Engineer: The target is an IclR family transcriptional regulator from Alphaproteobacteria.

Target sequence: MVDDDEKDGGSLQSVVLTMQVLEQVVRTPKGVGVTSLAKALGTSKSRIHRHLQTLVRQGYVFQHEDSERYEVGHKLVSLVQSVSDNSGMVHAAYDPLLELRDALGHSAVASQLTPEGMLVIATVPGRSPIEIGVRVGSLLSFHSSAQGKVAAAFSSEAFQSRVLAGQLEAFTPSTIIEPAVLKKEFAEIRRRGWAIAPHETALGLNTLASPVFDASGMVCGATGIVDMVQSVGEVPTDEQIARTIKAARKISERLGYQVKH

Starting minibinder: MGYAFYLRAKQPFSKEIIREYAEKYGISVIIEEEDGYYTLELRDPDNDYSPWLVDVVQRDGVSEFYAHNPDYFDDAIIRFFEALVSQ

A model of the two together, with the target as the first chain:
Amino acid sequence: MVDDDEKDGGSLQSVVLTMQVLEQVVRTPKGVGVTSLAKALGTSKSRIHRHLQTLVRQGYVFQHEDSERYEVGHKLVSLVQSVSDNSGMVHAAYDPLLELRDALGHSAVASQLTPEGMLVIATVPGRSPIEIGVRVGSLLSFHSSAQGKVAAAFSSEAFQSRVLAGQLEAFTPSTIIEPAVLKKEFAEIRRRGWAIAPHETALGLNTLASPVFDASGMVCGATGIVDMVQSVGEVPTDEQIARTIKAARKISERLGYQVKH
Amino acid sequence: MGYAFYLRAKQPFSKEIIREYAEKYGISVIIEEEDGYYTLELRDPDNDYSPWLVDVVQRDGVSEFYAHNPDYFDDAIIRFFEALVSQ
């Protein structure tokens, strides 16, 4: 049997591909087909099919009898339930996110600050027939995302210095990659209490985000709205800003943050 | 990373209608038929980004469109979908 595995610095390439296939199935709620997977992952349909069948045999993927579509299998559902959410932020965010979405109509999102970036932990889809959003489990960078920039702006100067000294990858032509410009951006975000990132993580998208604080008074996350730049613009409306700040404050209070009077 | 695009319309669309609307909005489209669904490869010729791959499932008078890992959101492509769903 020809082994598709090819070692590359300690990585098994067939395992990497299998994980990528699994991730694509998870990210496609109505199921995904072989043609789309092959194109997205830059490989042949036959190779994708072998990886899918392995995942089906292991119970991580389910194949529908009435189509050639693949969905999440029962074993993955079991694993997710076994590692059940241990974050108080998910529980704190749910109702404030619903209120934010109901008030503004945009997809609402909450992210948790981690050492590696902003982890999206909860989303509520907007009211538009066209659903545009950020998926739970996405890791957003500190310099290019509104959630990351607002969290960094309210973090210590040492934290900000580490972000500024790190790799400032250009995700788009609009990503802020000059440390001096980004430092000024953090100062402005801290002054006004919210951040935007139009076109900065993906062309055509914007997020408006405000910081979430824990009981110790430290920034621990961010929450906000995401939509096309035509809907959440480079100059957000007063209502968009006020509702986003209010949602962030509500989440913070549910985490035990005490707002000073 | 994990952006999402999804659309549900309460009507089926023929390949001819999809091509008609794509042409109207300046979008090139390649349609590949699969067993039980089809895939759109959508490109705005005014940019050189990778095409959008969109699965189309039509059942019980409903069409569902799901973009596979969208990493950019092109205005012309979104307007094409807005027009399609507004029929």
């Amino acid at each position: 049997m020809v082994d598709d595995d090819e070692k590359d610095g300690g990585s098994l390439q067939s395992v990497v591909l299998t994980m990528q296939v699994l991730e694509q199935v998870v990210r496609t709620p109505k199921g995904v087909g072989v043609t789309s997977l092959a194109k997205a992952l830059g490989t042949s349909k036959s190779r994708i099919h072998r990886h899918l069948q392995t995942l089906v045999r292991q119970g991580y993927v389910f194949q529908h009898e009435d189509s050639e579509r693949y969905e999440v299998g029962h074993k993955l559902v079991s694993l997710v339930q076994s590692v059940s959410d241990n974050s108080g932020m998910v529980h704190a965010a749910y109702d404030p996110l619903l209120e934010l979405r109901d008030a503004l109509g945009h997809s609402a999102v909450a992210s948790q600050l981690t050492p590696e970036g902003m982890l999206v932990i909860a989303t509520v889809p907007g009211r538009s027939p066209i659903e545009i959003g950020v998926r739970v489990g996405s890791l957003l960078s500190f310099h290019s995302s509104a959630q990351g920039k607002v969290a960094a702006a309210f973090s210590s100067e040492a934290f900000q210095s580490r972000v500024l000294a790190g790799q400032l990858e250009a995700f788009t032509p609009s990503t802020i990659i000059e440390p001096a410009v980004l430092k000024k951006e953090f100062a402005e975000i801290r002054r006004r209490g919210w951040a935007i990132a139009p076109h900065e993580t993906a062309l055509g998208l914007n997020t408006l985000a405000s910081p979430v604080f824990d009981a110790s008074g430290m920034v621990c996350g961010a929450t906000g709205i995401v939509d096309m730049v035509q809907s959440v613009g480079e100059v957000p409306t007063d209502e968009q800003i006020a509702r986003t700040i209010k949602a962030a404050r509500k989440i913070s209070e549910r985490l035990g943050y005490q707002v000073k009077h | 990373m994990g952006y999402a695009f999804y659309l549900r319309a309460k009507q089926p669309f023929s390949k001819e209608i999809i091509r008609e609307y794509a042409e109207k909005y300046g979008i090139s489209v390649i349609i590949e038929e699969e067993d039980g669904y089809y895939t759109l490869e959508l490109r705005d010729p005014d940019n050189d980004y990778s095409p959008w791959l969109v699965d189309v499932v039509q059942r019980d008078g409903v069409s569902e469109f799901y973009a596979h890992n969208p990493d950019y959101f092109d205005d012309a492509i979104i307007r094409f979908f807005e027009a399609l769903v507004s029929q």

Analyst: All structures and binding outcomes here are computed predictions, with no experimental measurements behind them.

Engineer: The first candidate changes the binder by L53K/N69Y. How does it compare with the start?

Analyst: Predicted affinity falls. Y69, in a loop, gains a hydrogen bond to target R27, but K53 gives up the leucine's packing against target K39. Putting one positive charge near another may cost more than the tyrosine adds. The starting design remains the reference.

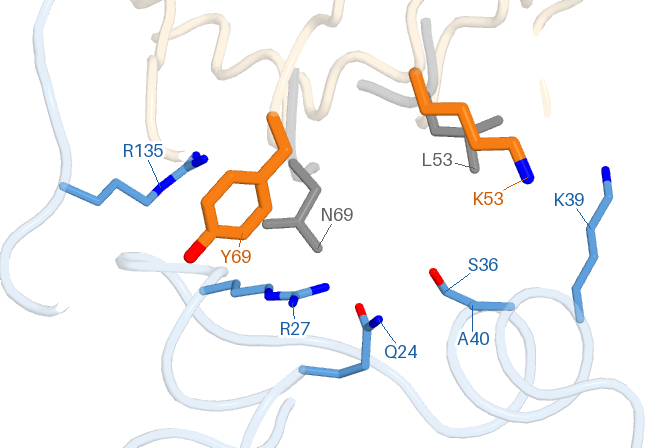
N69Y and L53K are shown near target R27 and K39, with old side chains in gray, new ones in orange and target residues in blue. Dashes in these pictures mark polar contacts in a single prediction; the text counts only contacts that most of the models share.

Engineer: What about D55L/F81N?

Analyst: The modelled interface deteriorates sharply, and no reliable binding arrangement emerges. In the reference, strand residue D55 hydrogen-bonds to target S36, which a leucine side chain cannot do. Helix residue F81 only grazes target I130, though it might support the binder's own fold.

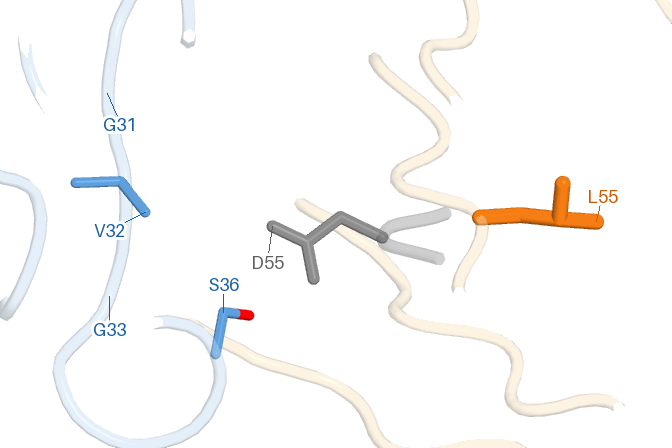
D55L is shown with target G31, V32, G33 and S36.

Engineer: And Y37R/D55E/F81V?

Analyst: Predicted affinity is far lower, and the binder's placement is uncertain. Y37 lies against target R69, so an arginine there could be repelled. E55 keeps the charge but may be too long for the bond to target S36. F81 also changes again, so the causes cannot be separated.

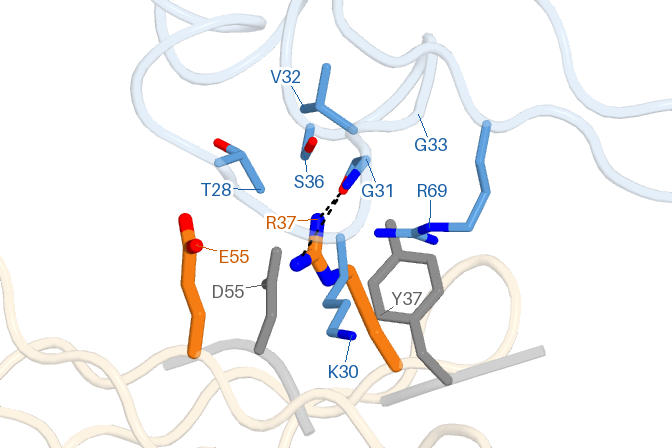
Y37R and D55E are shown with target residues including G33, S36 and R69.

Engineer: How does Y66L/D75K/E82N fare?

Analyst: It is inferior by the score. Strand residue Y66 rests on target T28 and P29 and hydrogen-bonds to target R135 and the R27 backbone. Leucine retains only the T28 contact. Binder positions 75 and 82 touch the target much as before, so losing the tyrosine's ring and hydroxyl is the likeliest explanation.

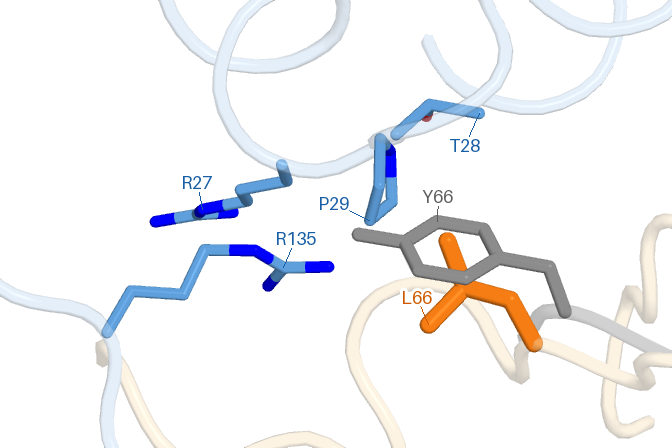
Y66L is shown with target R27, T28, P29 and R135.

Engineer: What happens with L7Y/F73Y?

Analyst: Predicted affinity drops steeply, leaving no dependable model of the complex. In the reference, loop residue F73 nestles among target I132, G204, L205 and M228, a largely nonpolar site that may not accept a hydroxyl. Tyrosine could also be too bulky where L7 meets target P129 and I130.

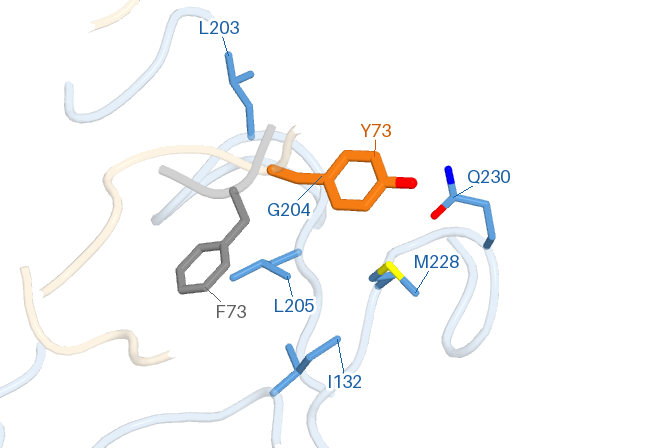
F73Y is shown with target residues including I132, G204, L205 and M228.

Engineer: What does L53F/E64Y do?

Analyst: The modelled interface deteriorates. F53 still leans on target K39, and Y64 on target K30, but the salt bridge from E64 to K30 is gone. An aromatic ring can cover a lysine's hydrocarbon stem without balancing its charge, which may explain the decline.

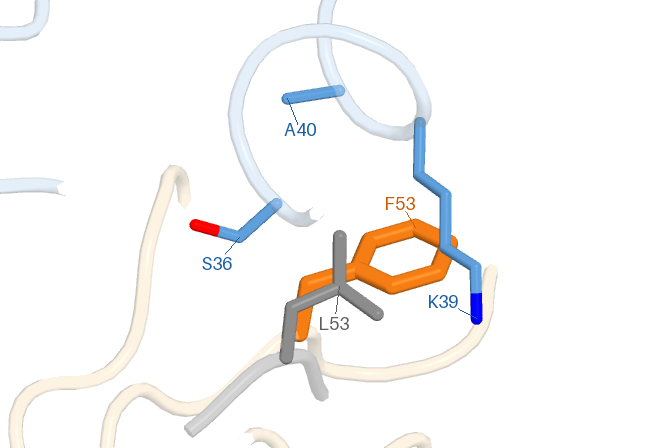
L53F is shown with target S36, K39 and A40.

Engineer: How about Y3F/V57I?

Analyst: Predicted affinity rises, and this becomes the reference. In the binder's first strand, F3 keeps the tyrosine's contacts with target V134, A202 and L205. It trades a hydrogen bond to target T201 for packing, and its backbone now bonds to target R135. I57 meets target R69 as the valine did. A plain ring may suit the nonpolar site better, although neither replacement appears alone.

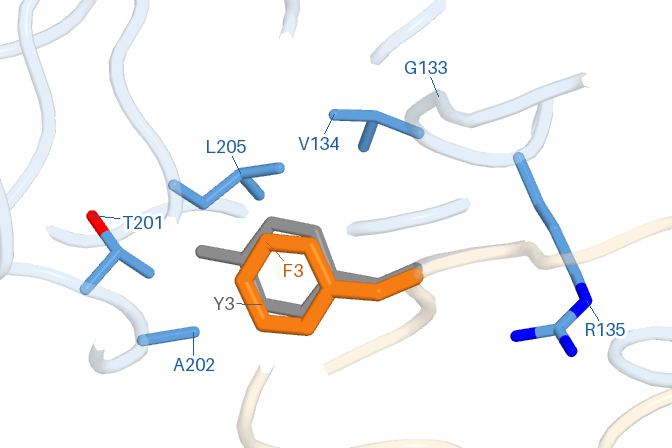
Y3F is shown with target residues including V134, R135, T201, A202 and L205.

Engineer: From that reference, what does L53D/A67Y/D75L give?

Analyst: It is far inferior by the score. D53 forms a salt bridge with target K39, but binder E32 loses its own bridge to that lysine, and the leucine's packing disappears. Y67 adds a backbone hydrogen bond to target R135, while L75 loosens contact with target Q230. Acids may be competing for one lysine, but the contacts hardly explain so large a drop.

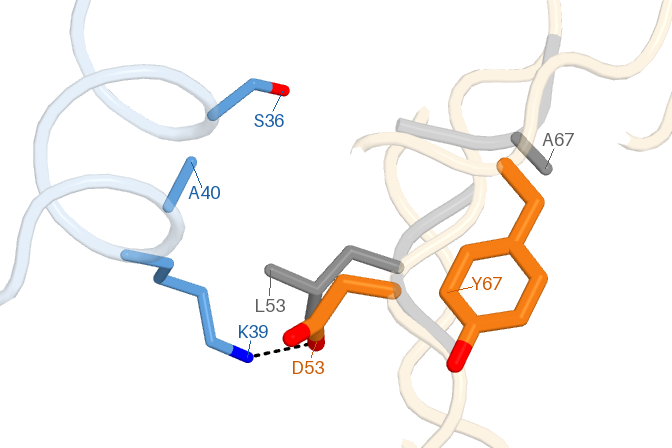
L53D and A67Y are shown with target S36, K39 and A40.

Engineer: And F5H/E41V?

Analyst: Predicted affinity is much lower. H5 loses the phenylalanine's packing on target I130, and V41 touches target K39 without the glutamate's salt bridge. Binder G2 also loses its hydrogen bonds to target R135 and S138. A more polar ring may seat the first strand poorly, though the lost charge could matter too.

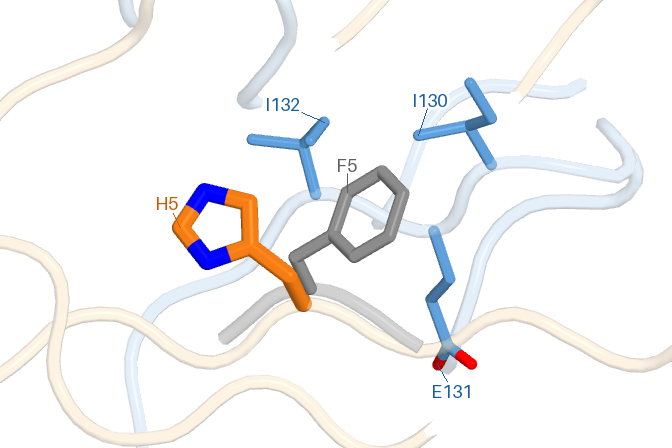
F5H is shown with target I130, E131 and I132.

Engineer: Where does E34D/Y49R/N69D land?

Analyst: It is about level by the score, so the reference stands. D34 keeps the hydrogen bond to target T35 and adds a salt bridge to target K45. R49 lies against target L203 as the tyrosine did, and D69 remains peripheral. Binder Y37 loses contact with target R69, perhaps offsetting the new bridge.

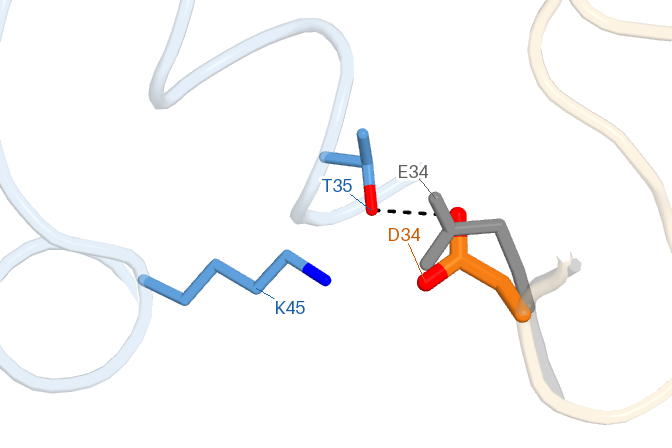
E34D is shown with target T35 and K45.

Engineer: What comes of A4V/E32D/Y37E?

Analyst: The modelled interface improves, making this the new reference. Where Y37 lay against target G33 and R69, E37 hydrogen-bonds to the backbone of target V34, T35 and S36, and to the T35 and S36 side chains. These residues begin a helix, where exposed backbone NH groups typically welcome a carboxylate.

V4 keeps its backbone bond to target G133 and adds packing on target E131. D32 preserves the bridge to target K39, and binder E34 and D35 now pair with target K45. E37 looks like the main contributor, but that is an inference.

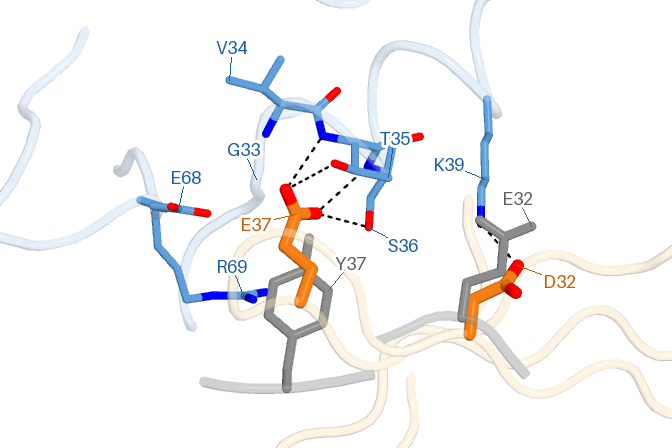
Y37E and E32D are shown with target residues including V34, T35, S36 and K39.

Engineer: What about F3I/L7F/R59S?

Analyst: Predicted affinity falls a long way. Of the ring's contacts with target V134, T201, A202 and L205, I3 keeps only L205, suggesting that isoleucine cannot fill the site. F7 touches target I130 but no longer P129. S59 removes a positive charge near target K30, yet any benefit is outweighed.

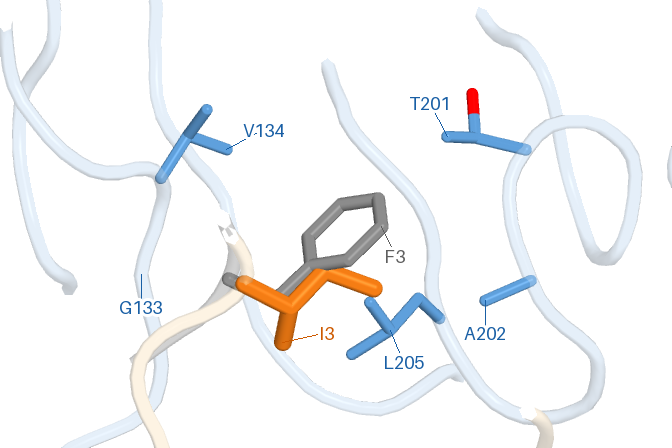
F3I is shown with target G133, V134, T201, A202 and L205.

Engineer: How does L7A/T39V/D71N compare?

Analyst: It is superior by the score and takes over as the reference. A7 has much less contact with target P129 and I130 than the leucine had, but binder R8 gains a backbone hydrogen bond to P129 and binder V85 settles against I130. A small side chain may let the strand approach more closely, consistent with the poor results for candidates carrying Y7 or F7. Binder V39 and N71 scarcely reach the target, though indirect effects are possible.

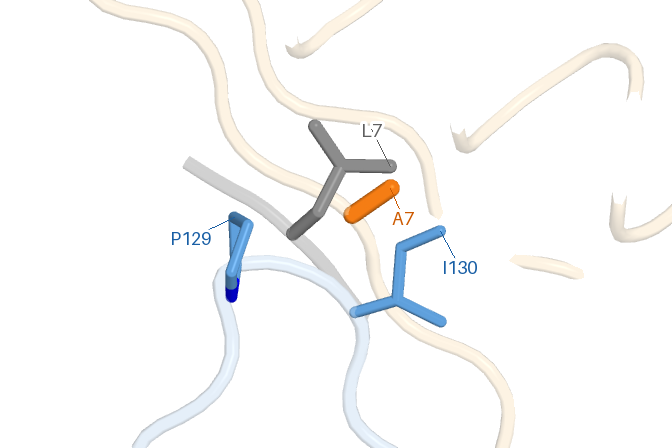
L7A is shown with target P129 and I130.

Engineer: And M1S/F81L?

Analyst: The modelled interface deteriorates badly. M1 reaches target L140, F171 and T201, whereas the short, polar serine finds no lasting partner. Backbone bonds from binder G2 and R8 are lost too. L81 only brushes target I130, as F81 did. Still, every candidate replacing F81 has fared much worse, so methionine cannot take all the blame.

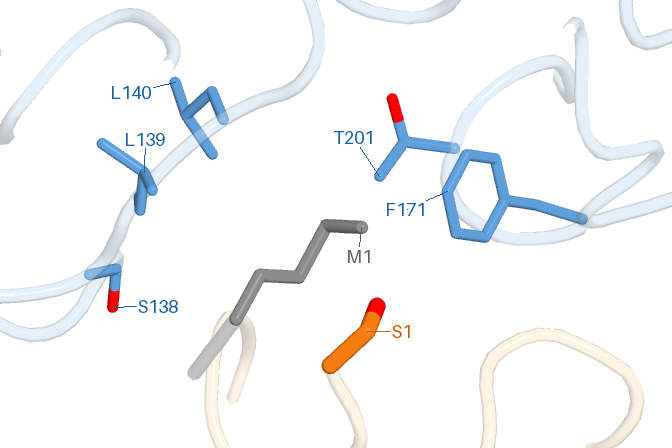
M1S is shown with target residues including L140, F171 and T201.

Engineer: What is the result for F5H/E64F?

Analyst: Predicted affinity is far lower, and the binder has no trustworthy position on the target. The replacements remove the nonpolar ring beside target I130 and the acid paired with target K30. Both losses echo earlier unfavorable candidates, but their shares remain unknown.

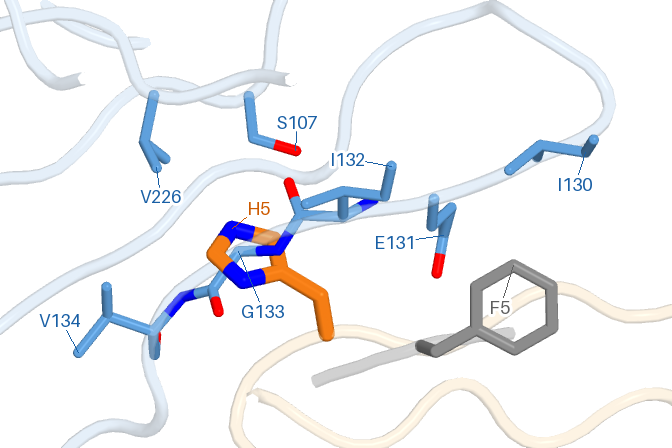
F5H is overlaid on the earlier design's pose, with target residues including I130, E131 and I132.

Engineer: How does D32S/D35E/D75L do?

Analyst: Predicted affinity is essentially unchanged, and the reference stays. S32 gives up the salt bridge to target K39, and E35 the one to target K45, while L75 gains packing on target Q230. Those bridges may be dispensable because binder E41 and E34 can serve the same lysines, or the leucine may compensate.

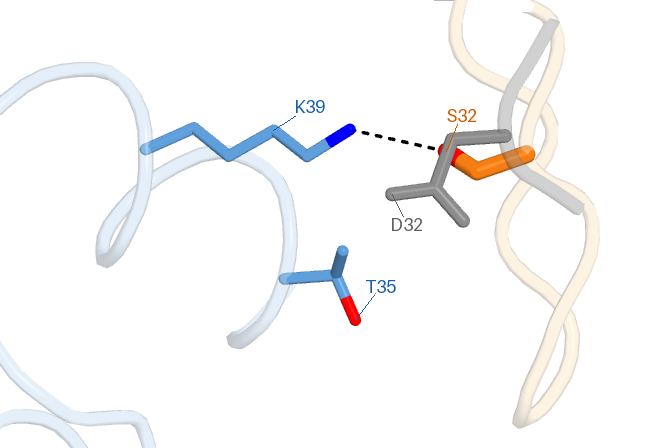
D32S is shown with target T35 and K39.

Engineer: Which design is best overall?

Analyst: The one carrying Y3F/A4V/L7A/E32D/Y37E/T39V/V57I/D71N. Its predicted affinity is far higher than the starting design's, and its interface is modelled with confidence.

Final sequence: MGFVFYARAKQPFSKEIIREYAEKYGISVIIDEEDGEYVLELRDPDNDYSPWLVDVIQRDGVSEFYAHNPNYFDDAIIRFFEALVSQ

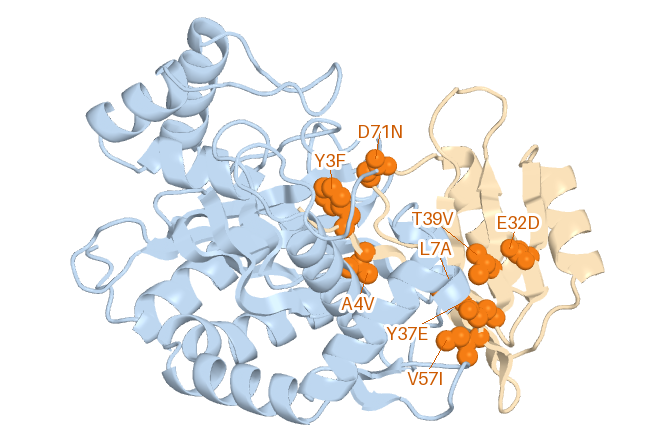
The whole final complex is shown with the target in pale blue, the binder in pale orange and side chains that differ from the start as orange spheres.

Engineer: What does this target want from a binder?

Analyst: The predictions favor a first strand whose backbone pairs with the target from P129 to R135, through binder positions 2, 4, 6 and 8. Around it they favor nonpolar side chains: M1 against target L140 and F171, F3 against V134 and L205, V4 over G133, F5 against I130, and F73 among I132, L205 and M228. Binder position 7 seems best kept small.

On the polar part of the target, they favor acids: binder E37 at the helix start formed by target V34 to S36, D55 at S36, E64 at K30, and partners such as E41 and E34 for K39 and K45. They also support keeping binder L53 against target K39 and Y66 against P29.

They disfavor bulky rings at binder position 7, loss of the ring at 3 or 66, polar replacements at 1, 5 or 73, a charge at 53, arginine at 37, aromatics at 64, and changes to D55 or F81. Since every candidate combines replacements, these preferences for individual positions remain inferences.